Substitutions in an antibody Fv against arsenate reductase

The target was arsenate reductase from Paenalcaligenes hominis.

Target sequence: MTKIYHNPRCSKSRAALDMLNQRDLNPEVILYLQDPPSVEQLQQLVAKSNASLLDLVRTNESIFTELNLAAASEAELYKAVAAHPILLNRPIVETAKGVRLGRPIEAIDDIL

Starting Fv, with the heavy chain (HC) and light chain (LC) each numbered sequentially: VH: DVQLQESGPGLVKPSQSLSLTCTVTGYSLIFLLQMNWIRQFPGNKLEWMGYIELGPDKDYNPSLKSRISITRDTSKNQFFLQLNSVTTEDTATYYCAIEYGHTSYWGQGTLVTVSA VL: DIVLTQSPTIMSVSPGEKVTLTCSASSSINSLVMYWYQQKPGSSPKVWIYSASKLASGVPARFSGSGSGTSYSLTISSMEAEDAASYFCLQFAQLPDTFGGGTKLELK

Backbone model:
């Protein structure tokens, strides 16, 4: 069971998908900008990761600053990411072993 | 709610540059995923020209890569197309578009004619 | 570039007839990134079917989409006058995004 939260316009996301396909893992592709994960789904991803939600967020985006997310509560941050999927960093890969952000791509090896 | 409007000159001479502005109302560009330019030739063929997003990412159609620039000004809620060294083959209706979820919002389009 | 080929270029159909429009890709595409646009004269294109088979908001249930790999179709179970338009397929599996050449659907 392998899932990838994918952005086809992102080169690192394409590279991760190619790596998963080359290993015959047959990943389920989730276009997270079109089908954003819910708060509950984000909580499950974070729980399976070795990271915080903030570690999975693109903190350099202007929307992060505009919404003052550095000062947000954990609950507010989950709601903001679910409402504004551009905030979610990519690619994110989930397997039975866990969840990793593929930045660098090698981090994905830990859960394969 | 969300509206896009293209503006710029409708007539451009060969070898000159085509410059267009997309003005977005009803939504802030700081929340937008990707900002695109698409053109439609006589005969209705559509061509994606390129995109930018708020991060460092942008990309252009390889067929245009040497001649195209897409930029934005989020303070004005606008993004821009520049196409250099135009020929009559660049005559088309030019659309700006933004993507959100499974849909896209397009401007009404502006015809640009390239002729001597 | 992934080339999308649509046939026929023009189709004239009587009210109530079943319509099938096709889109062939030069290489295999994940159906999630295969879209169909409808364009009426004087208007910009609108997303009509997304992810190969899912109807955009407000699209009548008589429309359907299907396909995978290199072969995709848009079907209208019973043609209505308001369905007369040009239909384009689009892929964004890899850059550049590419559109099919379109099919102009006319009411007979």
């Amino acid at each position: 069971m392998t899932k990838i939260y994918h952005n086809p316009r992102c080169s690192k996301s394409r590279a991760a998908l190619d790596m998963l396909n080359q290993r015959d893992l047959n990943p389920e592709v989730i276009l997270y900008l079109q089908d954003p994960p819910s708060v509950e789904q984000l909580q499950q991803l974070v729980a399976k990761s070795n990271a915080s939600l903030l570690d999975l967020v693109r903190t350099n985006e202007s929307i992060f600053t505009e919404l003052n997310l550095a000062a947000a509560s954990e609950a507010e941050l989950y709601k903001a990411v679910a409402a504004h999927p551009i905030l979610l960093n990519r690619p994110i890969v989930e397997t039975a072993k866990g969840v990793r952000l593929g930045r660098p791509i090698e981090a994905i090896d830990d859960i394969l | 709610d969300v509206q896009l409007q293209e503006s710029g000159p409708g007539l451009v001479k060969p070898s000159q540059s085509l410059s267009l502005t997309c003005t977005v109302t009803g939504y802030s560009l700081i929340f937008l995923l990707q900002m695109n330019w698409i053109r439609q030739f006589p005969g209705n063929k559509l061509e994606w020209m390129g995109y930018i997003e708020l991060g460092p990412d942008k990309d252009y159609n390889p067929s245009l890569k040497s001649r195209i620039s897409i930029t934005r000004d989020t303070s004005k809620n606008q993004f821009f197309l520049q196409l250099n060294s135009v020929t009559t083959e660049d005559t088309a209706t030019y659309y700006c578009a933004i993507e959100y979820g499974h849909t896209s919002y397009w401007g009404q389009g502006t015809l640009v004619t390239v002729s001597a | 570039d992934i080339v999308l080929t649509q046939s026929p270029t023009i189709m004239s159909v009587s009210p109530g007839e079943k319509v099938t429009l096709t889109c062939s890709a030069s290489s295999s595409i994940n159906s999630l990134v295969m879209y169909w646009y409808q364009q009426k004269p004087g208007s910009s294109p609108k997303v009509w079917i997304y992810s190969a088979s899912k109807l955009a908001s407000g699209v009548p249930a008589r429309f359907s989409g299907s396909g995978s790999g290199t072969s995709y179709s848009l079907t209208i179970s019973s043609m209505e006058a308001e369905d007369a338009a040009s239909y384009f397929c689009l892929q964004f599996a890899q850059l550049p995004d590419t559109f099919g050449g379109g099919t102009k659907l006319e009411l007979k």

Every structure and binding outcome described here was predicted by computation, and none was measured.

Trial 1 made the substitution HC Glu99Leu. Relative to the starting design, the first baseline, predicted affinity was greatly lowered. HC Glu99, in CDR-H3, had formed a salt bridge with Arg9, on a loop of the target, and the leucine variant could not be placed on the target with confidence. Leucine can neither balance an arginine's charge nor accept its hydrogen bonds, so the substitution probably left Arg9 less well accommodated.

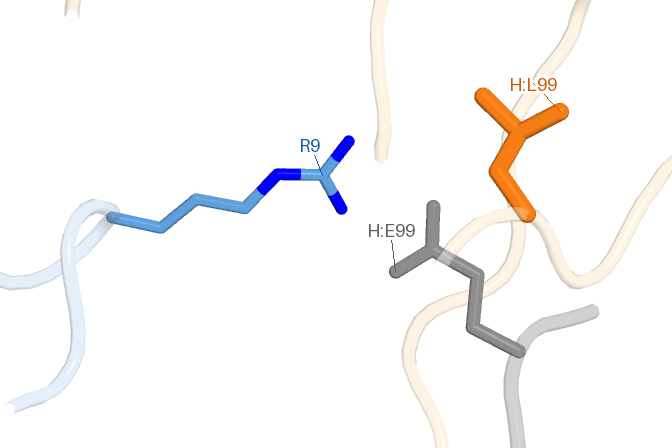
HC Glu99Leu laid onto the starting pose beside target Arg9, with the old side chain in gray, the new one in orange and the target in blue. Each close-up shows one of several predicted models, with close polar atoms joined by dashes; a bond that most other predictions lack is treated as absent in the text.

Trial 2 introduced HC Gly101Arg, which was predicted to improve binding. The glycine, in CDR-H3, had only grazed target Leu33 and Gln34, whereas the arginine reached far enough to lie against target Pro36. Arginine has a long hydrocarbon stem that can cover a proline ring while its charged tip stays solvated, and this added surface may explain the gain. The variant became the baseline.

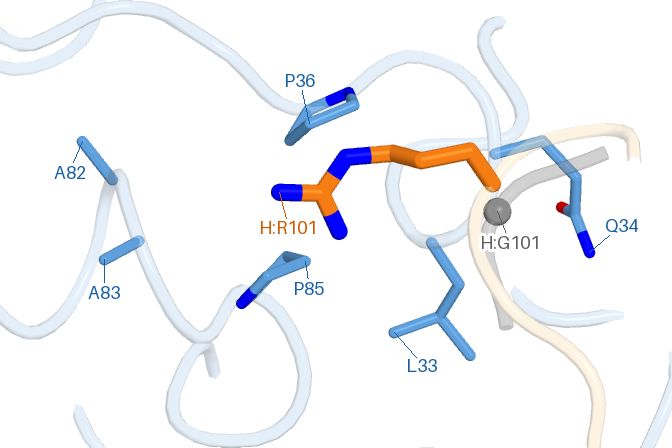
HC Gly101Arg with target Leu33, Gln34, Pro36, Ala82, Ala83 and Pro85.

For trial 3, HC Gln34Glu/LC Leu95Phe, the prediction was a steep decline from the baseline. HC Gln34, in CDR-H1, had hydrogen-bonded to target Arg9 and rested against it, and LC Leu95, in CDR-L3, had also lain against that arginine. The variant had no reliable binding arrangement. Glutamate looks like a natural partner for arginine, but HC Glu99 and LC Asp97 already supplied negative charge there. A further acid may have been repelled, or the phenyl ring may have crowded the site. The trial could not separate these possibilities.

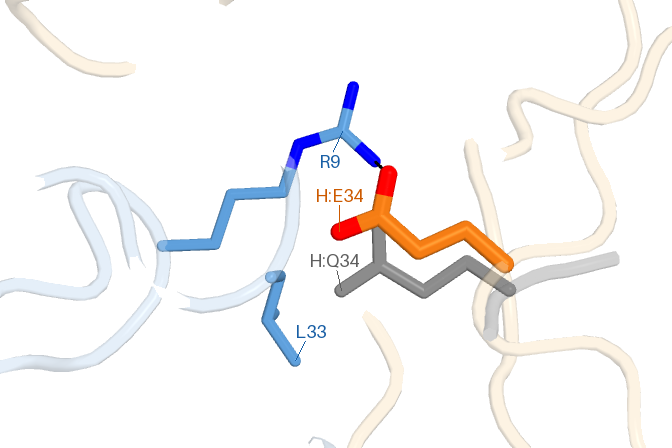
HC Gln34Glu with target Arg9 and Leu33.

Trial 4 tested HC Leu33Pro. Predicted affinity fell below that of the baseline. The leucine, in CDR-H1, had contacted target Leu33 and Ile86, and the proline kept only Ile86. HC Arg101 and HC His102 gained backbone hydrogen bonds to target Gln34, but the salt bridge from HC Glu99 to target Arg9 disappeared. Proline is short and constrains the backbone, so it may have shifted neighboring residues as well as giving up nonpolar contact.

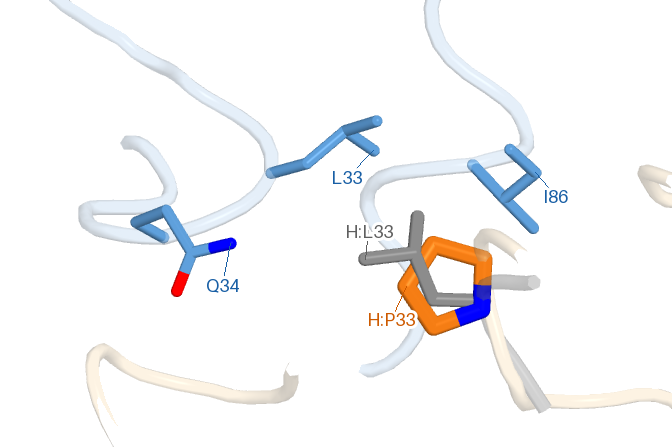
HC Leu33Pro with target Leu33, Gln34 and Ile86.

Trial 5 combined HC Ile30Val/His102Arg, which was predicted to worsen binding greatly. HC position 30, in CDR-H1, changed little: isoleucine had brushed target Ile63 and Glu66, and valine brushed only Ile63. In CDR-H3, HC His102 had rested against target Gln34 and hydrogen-bonded to its backbone and to target Asp35. Arginine stayed against Gln34 and formed a salt bridge with Asp35, but lacked the backbone bond. HC Glu99 also lost its bridge to target Arg9, and HC Arg101 left target Pro36. The new charge pair apparently did not repay these losses, though neither substitution could be blamed alone.

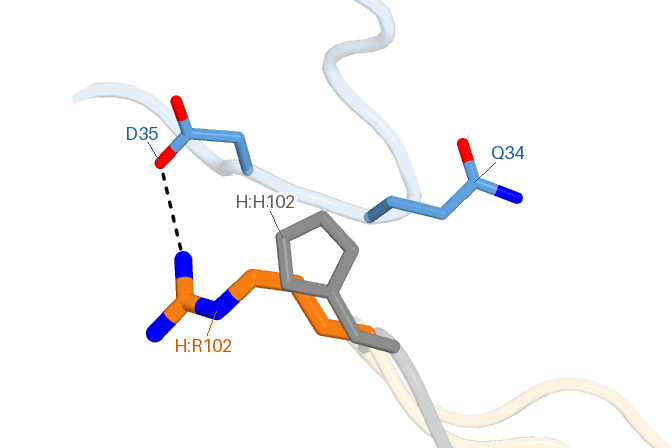
HC His102Arg with target Gln34 and Asp35.

In trial 6, LC Ala93Leu brought a decline in predicted affinity from the baseline. Alanine and leucine at this CDR-L3 position both made only glancing contact with target Pro8 and Arg14. The larger side chain gained no real packing, and the contacts did not explain why it fared worse.

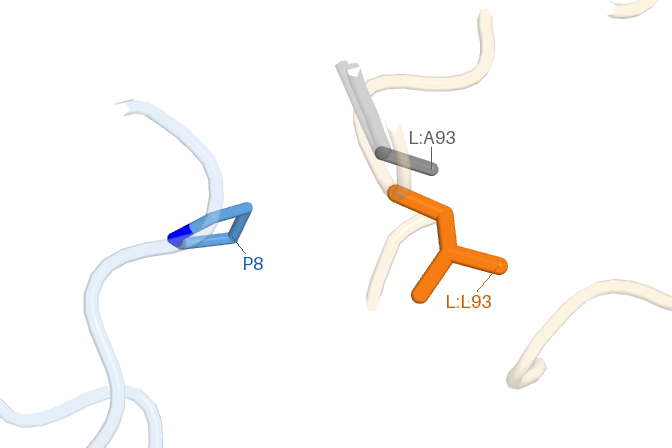
LC Ala93Leu with target Pro8.

Trial 7 made the substitution LC Asn30Leu. Relative to the baseline, predicted affinity was raised. The asparagine, in CDR-L1, had scarcely reached Val29, on a strand of the target, whereas leucine settled against it. A valine side chain offers an amide no hydrogen bonds, so a nonpolar residue of similar size was plausibly a better fit. It also extended the patch where LC Leu32 and Val33 met this strand. The substitution joined HC Gly101Arg in the baseline.

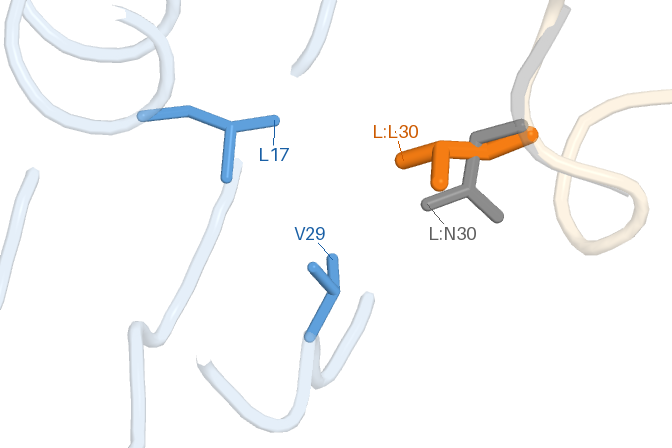
LC Asn30Leu with target Leu17 and Val29.

Trial 8 introduced HC His102Arg alone, which was expected to weaken binding. The arginine again formed a salt bridge with target Asp35, but it lost both the histidine's packing against target Gln34 and its hydrogen bond to that residue's backbone. This showed that the substitution was unfavorable without HC Ile30Val. An exposed salt bridge competes with water and may be worth less than the close fit of a compact ring.

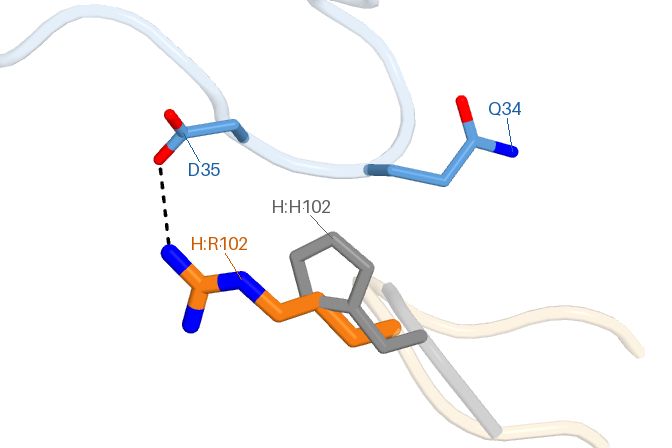
HC His102Arg with target Gln34 and Asp35.

For trial 9, HC His102Lys, the computed affinity showed a decline from the baseline. Lysine paired with target Asp35 and stayed against target Gln34, and LC Tyr35 gained a hydrogen bond to Gln34. The histidine's bond to the Gln34 backbone was nevertheless missing, as it had been in both arginine variants. That shared loss suggested that hydrogen-bond geometry mattered more here than positive charge.

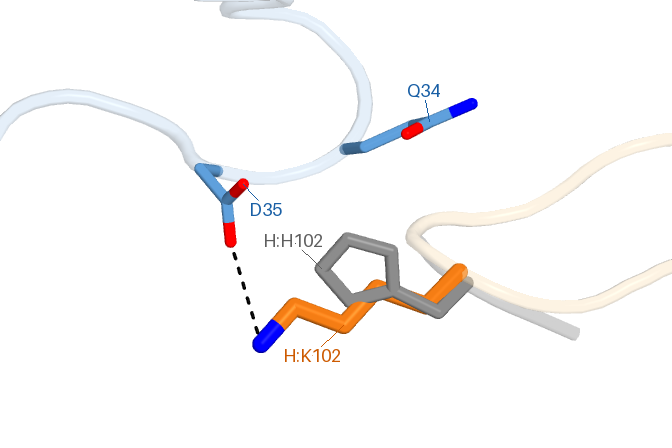
HC His102Lys with target Gln34 and Asp35.

Trial 10 combined HC Gly55Leu/LC Ala93Asn. Predicted affinity rose far above that of the baseline. HC Gly55, in CDR-H2, had made a backbone hydrogen bond to target Glu61, while the leucine merely skimmed target Asn60. LC Asn93, like the alanine before it, had only marginal contact with target Pro8 and Arg14.

The larger changes were in CDR-H1. HC Phe31 moved from target His84 to Glu66, HC Leu32 gained packing against target Leu67 and His84, and HC Leu33 left target Ile86. The direct contacts of the new side chains did not explain the gain, which may have come from the heavy chain reseating against the target's helices. Neither substitution was tested alone, and both were carried into the baseline.

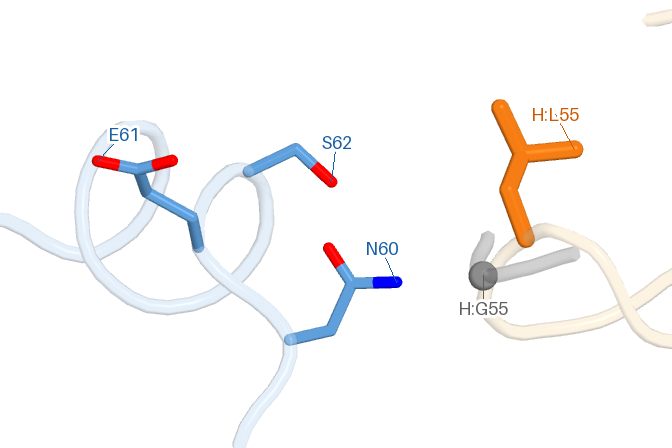
HC Gly55Leu with target Asn60, Glu61 and Ser62.

Trial 11 tested LC Leu30Phe, which was predicted to make binding much worse. Leucine had fitted against target Val29, but phenylalanine hardly reached it, and the Fv shifted on the target. In the heavy chain, Phe31, Leu32 and Leu54 lost their packing against target Glu66, Leu67 and Ile63, respectively. The rigid ring probably could not occupy the leucine's space, suggesting that this position depended on shape as well as hydrophobicity.

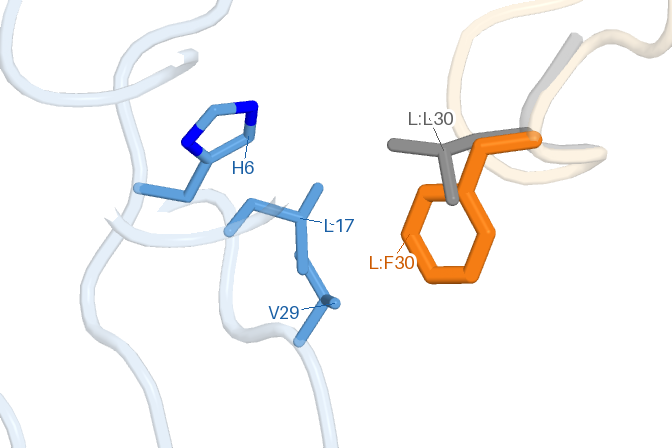
LC Leu30Phe with target His6, Leu17 and Val29.

In trial 12, LC Val33Phe gave a large predicted decline from the baseline. The valine, in CDR-L1, had rested against Leu31 on the target's strand. With phenylalanine, no dependable model of the complex emerged, so the new contacts were unknown. A likely explanation was that a site already filled by a small branched side chain had no room for an aromatic ring.

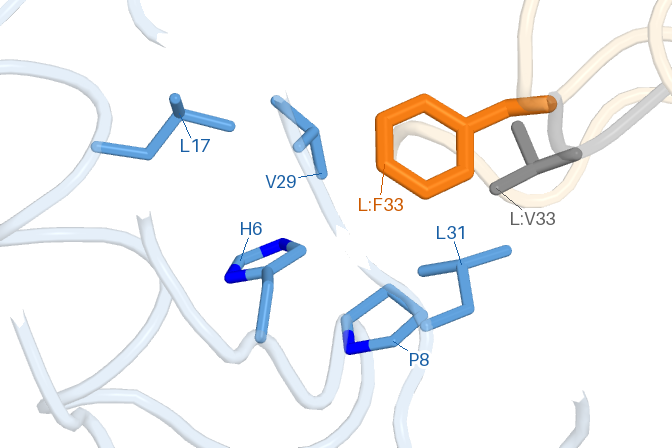
LC Val33Phe with target His6, Pro8, Leu17, Val29 and Leu31.

Trial 13 made the substitutions HC Lys58Phe/LC Asp97Glu. Relative to the baseline, predicted affinity was sharply lowered. HC position 58, in CDR-H2, had no consistent target contact with either residue, and LC position 97, in CDR-L3, kept its salt bridge to target Arg9. Elsewhere, HC Phe31 returned from target Glu66 to His84 and HC Gln34 gained packing against Arg9, while HC Leu32 lost His84 and HC Arg101 lost a contact with target Pro85. The longer acid may have held Arg9 at a different distance, or the phenylalanine may have disturbed its own loop. Either way, keeping the salt bridge did not preserve the rest of the interface.

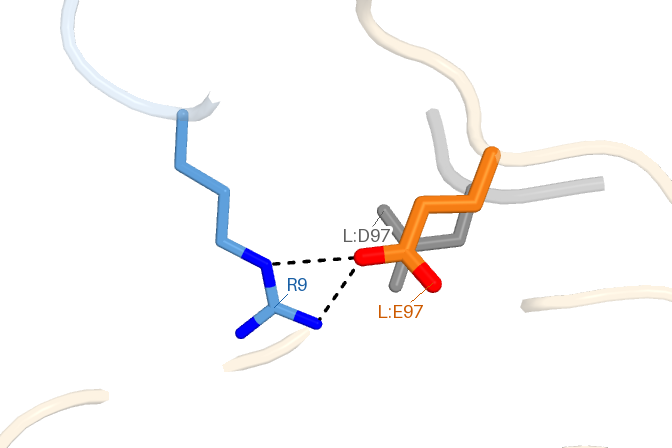
LC Asp97Glu with target Arg9.

Trial 14 introduced LC Leu30Ile/Phe92Gly, a pair expected to weaken binding severely. Isoleucine gave up the leucine's packing against target Val29 and only grazed target Leu17. LC Phe92, in CDR-L3, had spanned target Pro8, Leu31 and Gln34, whereas glycine retained just a faint contact with Pro8. HC Arg101 also lost target Pro85, and HC His102 lost its bond to the backbone of target Gln34. Removing the ring probably left a gap, and isoleucine's branching near the backbone may have fitted poorly, but their separate costs were unknown.

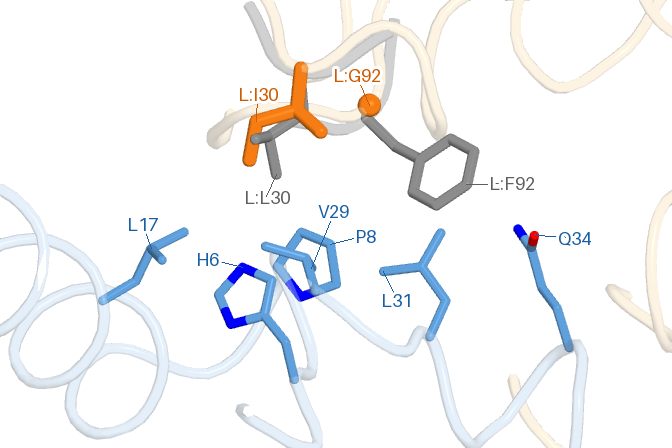
LC Phe92Gly and LC Leu30Ile with target His6, Pro8, Leu17, Val29, Leu31 and Gln34.

For trial 15, HC Leu54Phe, the prediction showed no clear departure from the baseline. The leucine, in CDR-H2, had nestled against target Arg58, Ile63 and Ile86. Phenylalanine kept these contacts and also reached target Leu87. The site apparently had room for a ring, but the extra contact brought no evident benefit, and the leucine was retained.

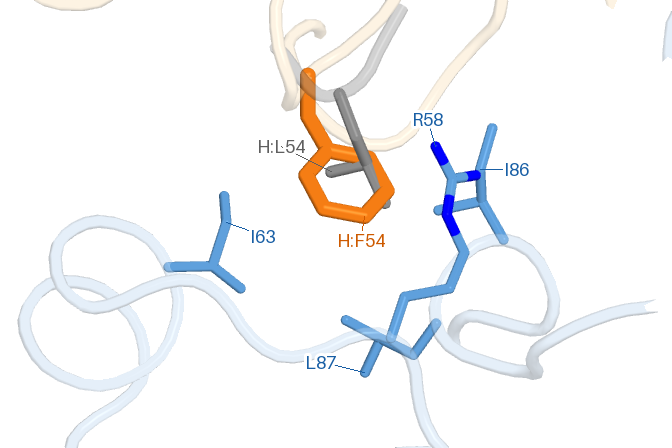
HC Leu54Phe with target Arg58, Ile63, Ile86 and Leu87.

The best design was therefore the baseline set in trial 10, carrying HC Gly55Leu/Gly101Arg and LC Asn30Leu/Ala93Asn. It was predicted to bind far better than the starting design, and its interface was modelled with confidence.

Final sequences: VH: DVQLQESGPGLVKPSQSLSLTCTVTGYSLIFLLQMNWIRQFPGNKLEWMGYIELLPDKDYNPSLKSRISITRDTSKNQFFLQLNSVTTEDTATYYCAIEYRHTSYWGQGTLVTVSA VL: DIVLTQSPTIMSVSPGEKVTLTCSASSSILSLVMYWYQQKPGSSPKVWIYSASKLASGVPARFSGSGSGTSYSLTISSMEAEDAASYFCLQFNQLPDTFGGGTKLELK

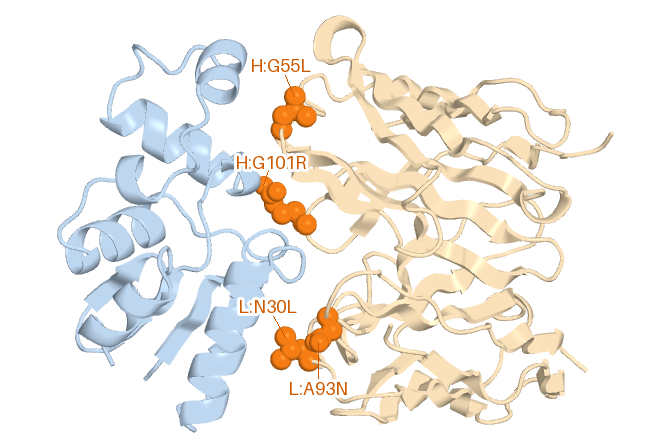
The whole final complex, with the target in pale blue, the Fv in pale orange and the side chains that differ from the start as orange spheres.

Taken together, the predictions favored a binder that enclosed target Arg9, with a salt bridge from LC Asp97, a hydrogen bond from HC Asn36 and packing from HC Tyr51 and LC Leu95. They also favored keeping HC Glu99 over leucine, although its salt bridge was not among the final contacts. On the target's strand, Val29 and Leu31 were best met by aliphatic side chains of modest size at LC Leu30, Leu32 and Val33, with the ring of LC Phe92 bridging to target Pro8 and Gln34.

At target Gln34 and Asp35, the predictions favored the hydrogen bonds of HC His102, with the long side chain of HC Arg101 alongside to cover target Pro36 and Pro85 and bond to the Ala83 backbone. The surface around target Ile63, Glu66, Leu67, His84 and Ile86 took nonpolar packing from HC Phe31, Leu32 and Leu54, the last replaceable by phenylalanine. The acids HC Glu53 and Asp57 paired with target Arg58, and Asp57 also with Arg90, though neither was varied.

The predictions disfavored phenylalanine at LC positions 30 and 33, leucine at LC position 93, proline at HC position 33, and arginine or lysine in place of HC His102. Paired substitutions that altered the residues around target Arg9 or removed LC Phe92 also fared poorly. Overall, they favored side chains that filled available space while preserving existing hydrogen bonds and packing, and an added salt bridge or extra bulk was not enough in itself.